Scientist: Which surface of the target does the binder cover?

Colleague: The target is bis(5'-nucleosyl)-tetraphosphatase [asymmetrical] from the Bacteroidota/Chlorobiota group. The binder covers its N-terminal strand, a neighbouring hydrophobic patch and nearby loops with aromatic and charged side chains. The structures and binding effects are all computed, not measured, and may be mistaken.

Scientist: Here is the target sequence: MVLEDRSYGFVIFRINEGEIEFLLIKHKKGHWSFPKGHKNYGESEIEAATRELEEETGLKNIDIKDESISFEEKYNYHFKQKPIKKTVKYYLGQANTREIVRPDNYEVMEYTWCDFDKAKELITFDNTIEVLEDSNKIIKSLIQ

And here is the starting 77-residue minibinder: DDYELENEKTQEVDGLTIYIEKYKDEYGEIAYIIEVRKIGSDEVLASFSHESNYVEFGGIEIEIDNDDLDVDVKIVN

A model of the two together, with the target as the first chain:
Amino acid sequence: MVLEDRSYGFVIFRINEGEIEFLLIKHKKGHWSFPKGHKNYGESEIEAATRELEEETGLKNIDIKDESISFEEKYNYHFKQKPIKKTVKYYLGQANTREIVRPDNYEVMEYTWCDFDKAKELITFDNTIEVLEDSNKIIKSLIQ
Amino acid sequence: DDYELENEKTQEVDGLTIYIEKYKDEYGEIAYIIEVRKIGSDEVLASFSHESNYVEFGGIEIEIDNDDLDVDVKIVN
């Protein structure tokens, strides 16, 4: 029997001096990824992603792109020798350069705005790099 | 993982048998294993939740009371 675990988050980008920059956060356990978290009772998936973004980064006035645009990462881990299948769904959002990131300093220890090449270098896990790659393609198509 | 079992409970709510295990680590972080069976079904649905008292699977939403493991259940379509 495989246990299911689901989280919801955002790929956040901005256009800074003509360049696409991605928001990455550093978790308290030391890995870099996109902001995400679990739903609360009664929330929709995008409501959960939006709340988690604000809680972890302070961002709340973002341009949420079409809700049908999403990216998934999937990976497996174990808890008490039981296999867990984790699925994370990320929506796409655009911040402007005036938005100020305020990490929560509990779950999120650091943040950075970085271009694609730097983001690919910083992101710890391959499945999260795939989300970066897929989102970058979509962002480029949106700004053309 | 350094989690230890703290509490467990079986309850029947809205035609479901719900079994919950609550785990806590040395830093006070909480994790749950939740197993749900509908009456008249042999199928068990299972979920894991870390740092959250909410799970959703199989068209069912469950909110867990951290202290007594009582649940609020909502069936969604």

How do they meet?

Colleague: The binder's fourth strand pairs with the backbone of target E4, and binder F48 rests against target L3, Y77, F79 and I84. Binder Y54 lies along the target loop carrying K39, N40 and Y41.

Scientist: What happens to a candidate with F48E and E51S?

Colleague: The modelled interface deteriorates, and the binder cannot be placed reliably. Putting a charge where F48 met the hydrophobic patch is a plausible cause, though the two changes are not separated.

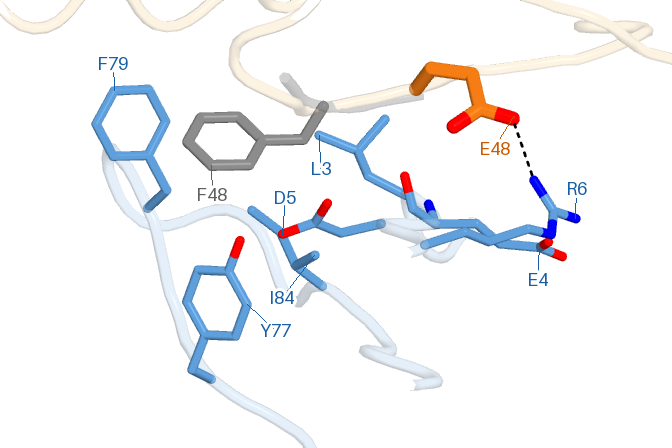
F48E near target L3, Y77, F79 and I84, with the old side chain gray, the new one orange and target residues blue, as in all close-ups. The close-ups each come from a single predicted structure, whose polar contacts are dashed; the discussion ignores those that don't recur across predictions.

Scientist: And E29F, S49L, H50T and E51S together?

Colleague: That is a far better predicted binder, and it becomes the running best. The pose shifts: L49, replacing a serine with no stable contact, pairs with the target E4 backbone and meets Y77, F79 and I84, while binder F48 leaves L3. F29 lies against target K28, Y106 and E107, which glutamate hardly engaged. T50 settles against target H38, and S51 hydrogen-bonds to it, replacing an acid close to target E107. More hydrophobic burial and less repulsion probably help, but the credit is shared.

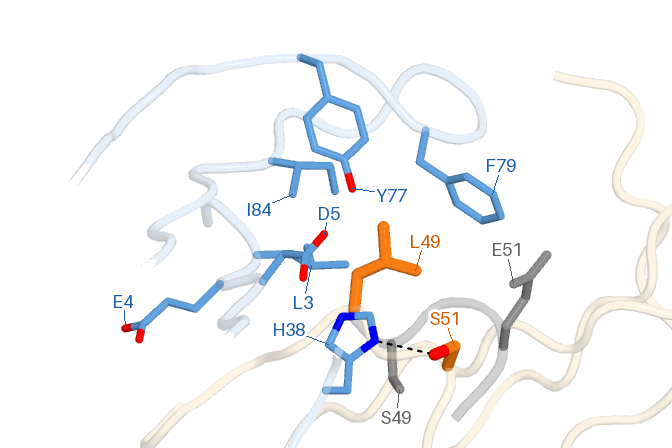
S49L and E51S with target E4, H38, Y77, F79 and I84.

Scientist: How about adding E21A, F29N, I33M and Y54F?

Colleague: The candidate scores below the running best. A21 loses a salt bridge to target K82, and N29 trades broad aromatic contact for a hydrogen bond to target Y106. F54 keeps target N40 and Y41 but loses K39, while M33 keeps isoleucine's partners. Any of those losses could matter.

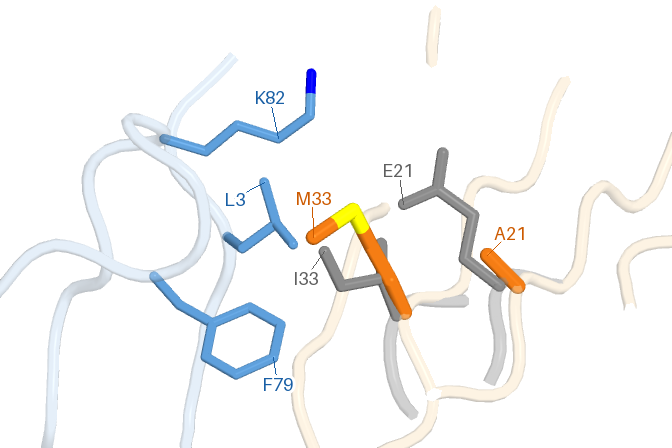
I33M and E21A with target L3, F79 and K82.

Scientist: What do Y27E and S47A do?

Colleague: The modelled interface improves, and both are carried forward. Y27 only grazed the target, whereas E27 forms a salt bridge with target K28. In the fourth strand, A47 gives up serine's hydrogen bond to the target V2 backbone but nestles against M1 and L3, still pairing with E4. Each looks suited to its surroundings, and either could explain the gain.

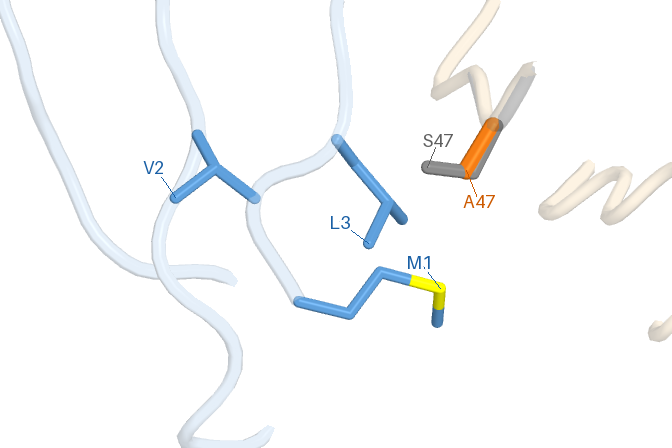
S47A beside target M1, V2 and L3.

Scientist: Suppose we make Y3E and E63G.

Colleague: We get a poorer predicted binder. In the binder's opening loop, E3 retains tyrosine's contact with target F79 and its backbone hydrogen bond to K80. G63, in the sixth strand, loses target Y41. Glycine also tends to destabilize strands, so I suspect it, without being able to clear the other change.

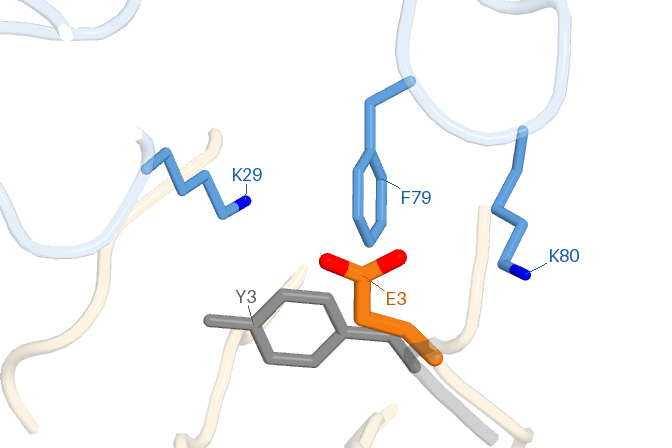
Y3E near target F79 and K80.

Scientist: And E56Q alone?

Colleague: It scores below the running best. In the fifth strand, E56 has a salt bridge to target K39 and a backbone hydrogen bond to R6. Glutamine keeps only a neutral hydrogen bond to K39, suggesting that the negative charge matters.

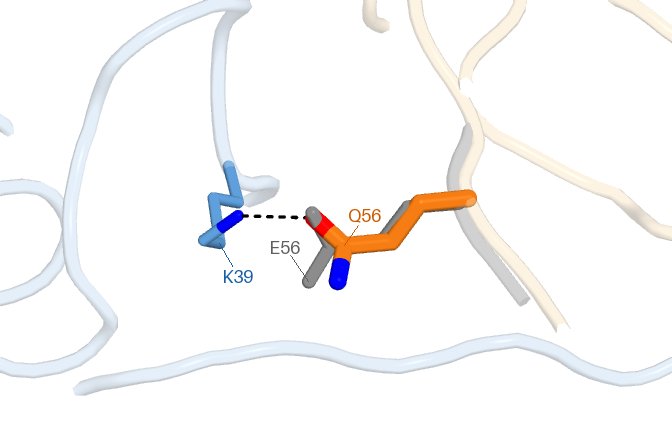
E56Q beside target K39.

Scientist: What about I33L, E35D, S52I and E61P?

Colleague: The modelled interface deteriorates sharply, leaving no trustworthy placement. Beforehand, I33 touched target L3, F79 and K82, E35 touched M1, S52 hydrogen-bonded to the K39 backbone, and E61 only brushed Y41. Isoleucine cannot supply serine's hydroxyl, and proline may disrupt the sixth strand, but no single culprit is established.

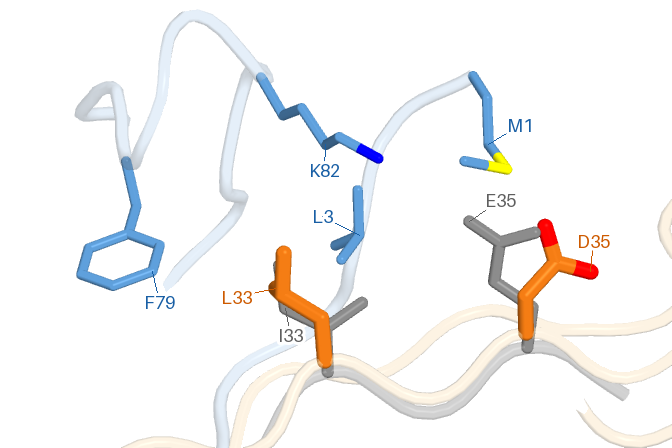
I33L and E35D with target M1, L3, F79 and K82.

Scientist: Where does E63I land?

Colleague: It scores above the running best and takes its place. Like glutamate, isoleucine contacts target Y41, and binder K74 now meets that ring too. A branched hydrophobic side chain probably suits both the strand and the aromatic neighbour better.

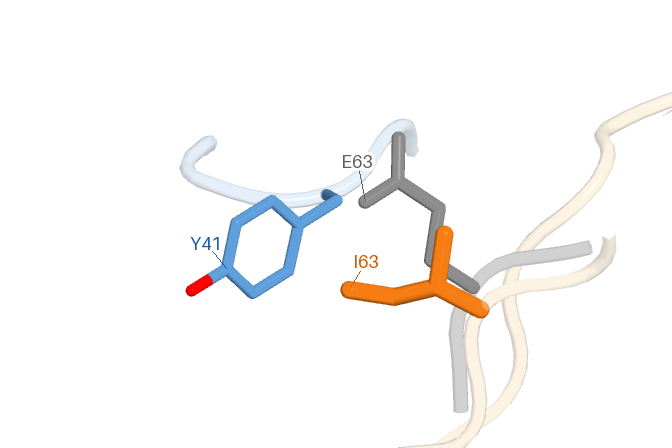
E63I against target Y41.

Scientist: Take E4M, Y23H, A47V and S52D in the binder.

Colleague: That candidate is a much poorer predicted binder, with no dependable pose. Binder E4 scarcely reached target K80, but Y23 lay against F79 and K80, A47 against M1 and L3, and S52 bonded to the K39 backbone. Valine might crowd the strand pairing, or aspartate might face a backbone oxygen unfavorably; neither idea is tested separately.

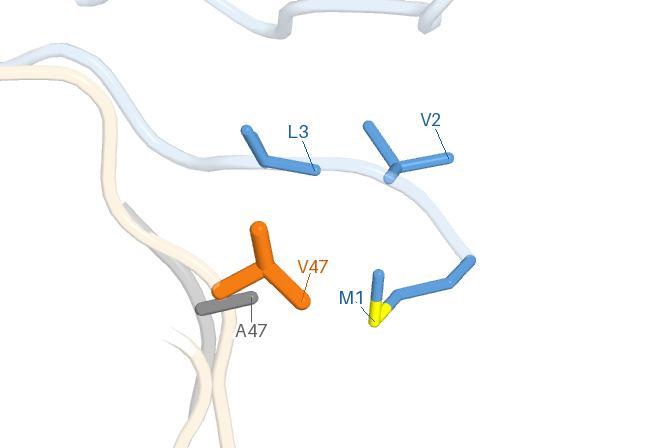
A47V, laid onto the earlier design's pose, with target M1, V2 and L3.

Scientist: How do E27D and F48W fare?

Colleague: The modelled interface deteriorates. D27 keeps the salt bridge to target K28 and adds a backbone hydrogen bond to Y106. W48 touches target E4, as phenylalanine did, and binder S52 gains a hydrogen bond to N40. These contacts do not explain the decline.

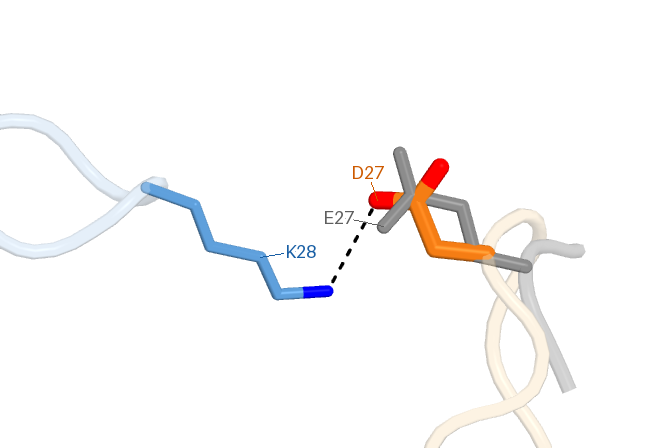
E27D beside target K28.

Scientist: And E35L with E56D?

Colleague: The candidate scores about level, so the running best stays. L35 still meets target M1, and D56 preserves the K39 salt bridge and R6 backbone bond. Binder F48 and Y54 pick up target R6 and K39, respectively, without evident benefit. This fits charge mattering more than length at binder position 56.

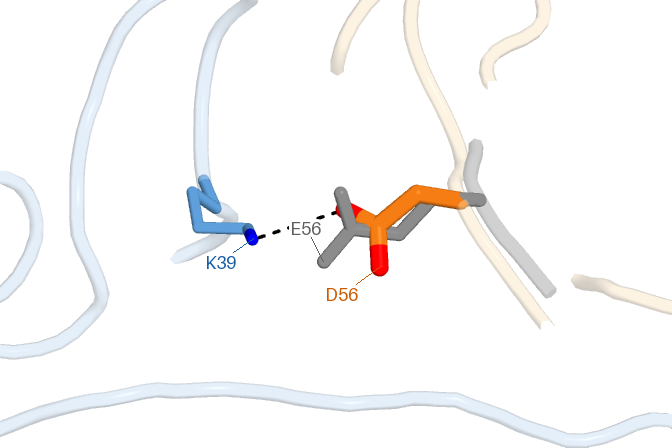
E56D beside target K39.

Scientist: What does S52Y do by itself?

Colleague: It scores far below the running best. Tyrosine reaches target H38 and N40 and hydrogen-bonds to target R51 and E52, but serine's bond to the K39 backbone disappears, as does binder K74's contact with Y41. The bulky ring may disturb the close fit of the two loops.

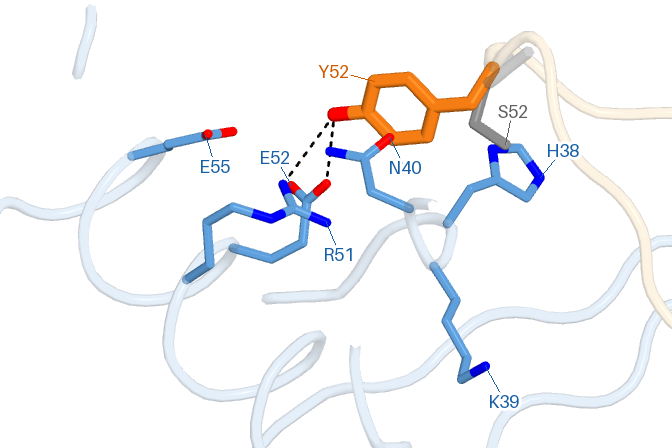
S52Y among target H38, K39, N40, R51 and E52.

Scientist: And Y54R?

Colleague: The modelled interface deteriorates greatly. Arginine keeps tyrosine's contacts with target N40 and Y41 and adds a hydrogen bond to the K39 backbone, while binder E21 gains a salt bridge to K82. But it brings positive charge close to K39, and that repulsion, with the lost ring, probably outweighs the gains.

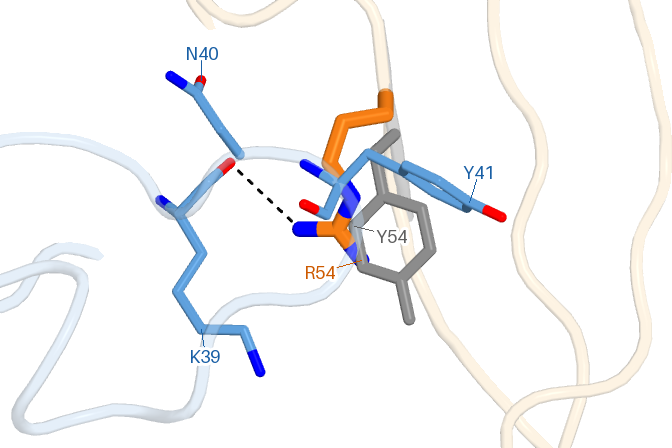
Y54R with target K39, N40 and Y41.

Scientist: What comes of F29K and T50K?

Colleague: A far poorer predicted binder. K29 replaces the ring's contacts with a salt bridge to target E107, but sits near the like-charged K28. K50 only skims target H38 and K39, where threonine rested on H38. Binder D1 and D25 lose salt bridges to target K80 and K28, and S51 loses its backbone bond to H38. Extra positive charge seems ill suited to these lysine-bearing loops.

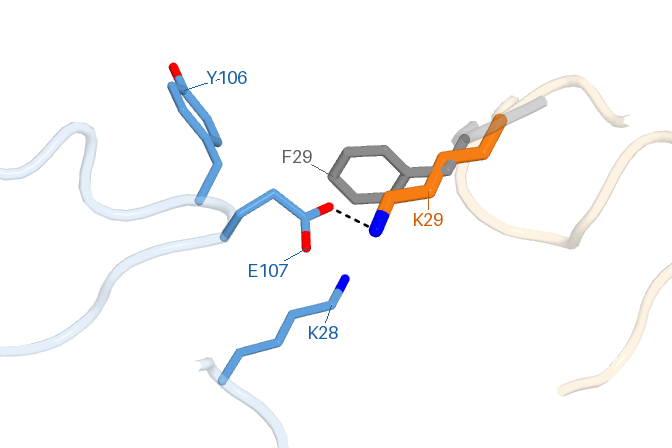
F29K with target K28, Y106 and E107.

Scientist: How does L49V compare?

Colleague: The modelled interface is essentially unchanged, and leucine stays. Valine keeps the pairing with target E4 and the contacts with F79 and I84, but no longer reaches Y77. That extra reach appears dispensable.

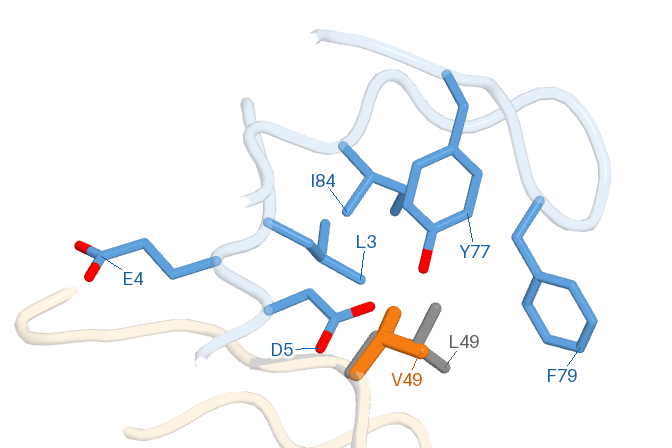
L49V near target E4, Y77, F79 and I84.

Scientist: Consider Y3L, F29I, V44N and S51D.

Colleague: Together they score below the running best. L3 in the binder keeps tyrosine's partners, and N44 still touches target M1. I29 retains target Y106 but loses K28 and E107. D51 still hydrogen-bonds to target H38, but loses the backbone bond and puts an acid near E107 again. The salt bridges from binder D1 and D25 also vanish, so several causes are possible.

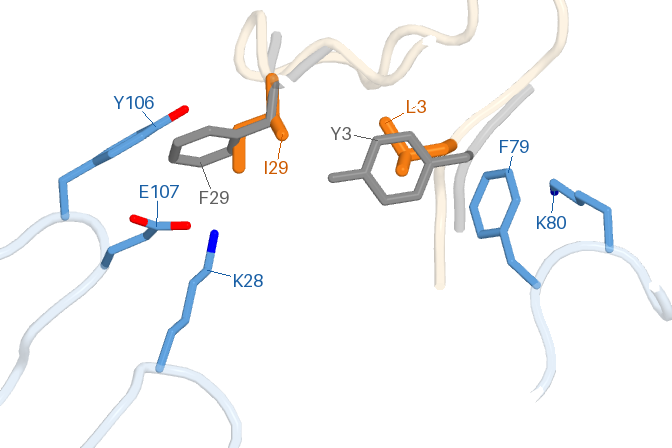
F29I and Y3L with target K28, F79, K80, Y106 and E107.

Scientist: And Y54W?

Colleague: It makes a poorer predicted binder. Tryptophan keeps target N40 and Y41 and adds K39, while binder L49 gains target L3. The contacts offer no explanation, but evidently a larger ring is not enough.

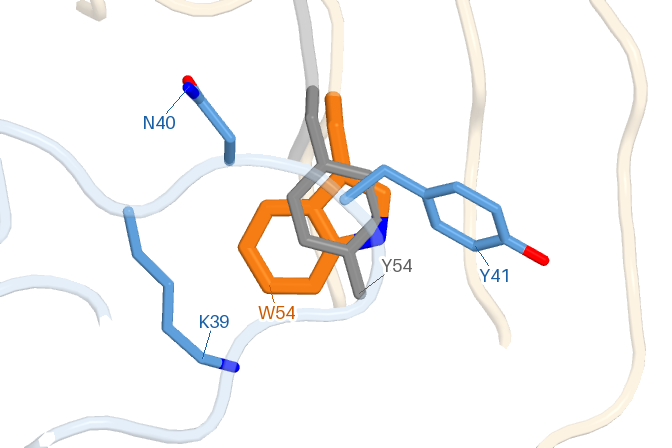
Y54W with target K39, N40 and Y41.

Scientist: Which design is best overall?

Colleague: The one carrying Y27E, E29F, S47A, S49L, H50T, E51S and E63I. It scores far above the start, and its interface is predicted with confidence. Its sequence is: DDYELENEKTQEVDGLTIYIEKYKDEEGFIAYIIEVRKIGSDEVLAAFLTSSNYVEFGGIEIIIDNDDLDVDVKIVN

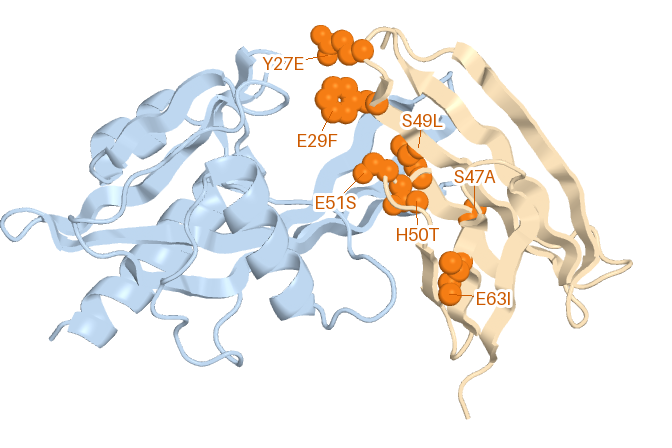
The whole final complex, with the target pale blue, the binder pale orange and side chains that differ from the start as orange spheres.

Scientist: So what does this target want from a binder?

Colleague: The predictions favor a strand paired with target E4, with small A47 against M1 and L3, and leucine or valine at binder position 49 against F79 and I84. Binder Y3, Y23 and I33 also surround F79, though none is tested alone.

Along the target loop from H38 to Y41, they favor small polar residues at binder positions 50 to 52, tyrosine at 54, an acid at 56 for K39, and isoleucine at 63 for Y41. Near target K28 and Y106, they favor glutamate at binder position 27 and phenylalanine at 29, though that evidence comes from combined changes.

They argue against positive charge beside target K28 or K39, an acid beside E107, and extra bulk at binder positions 52 and 54. Glycine or proline in the sixth strand is also suspect.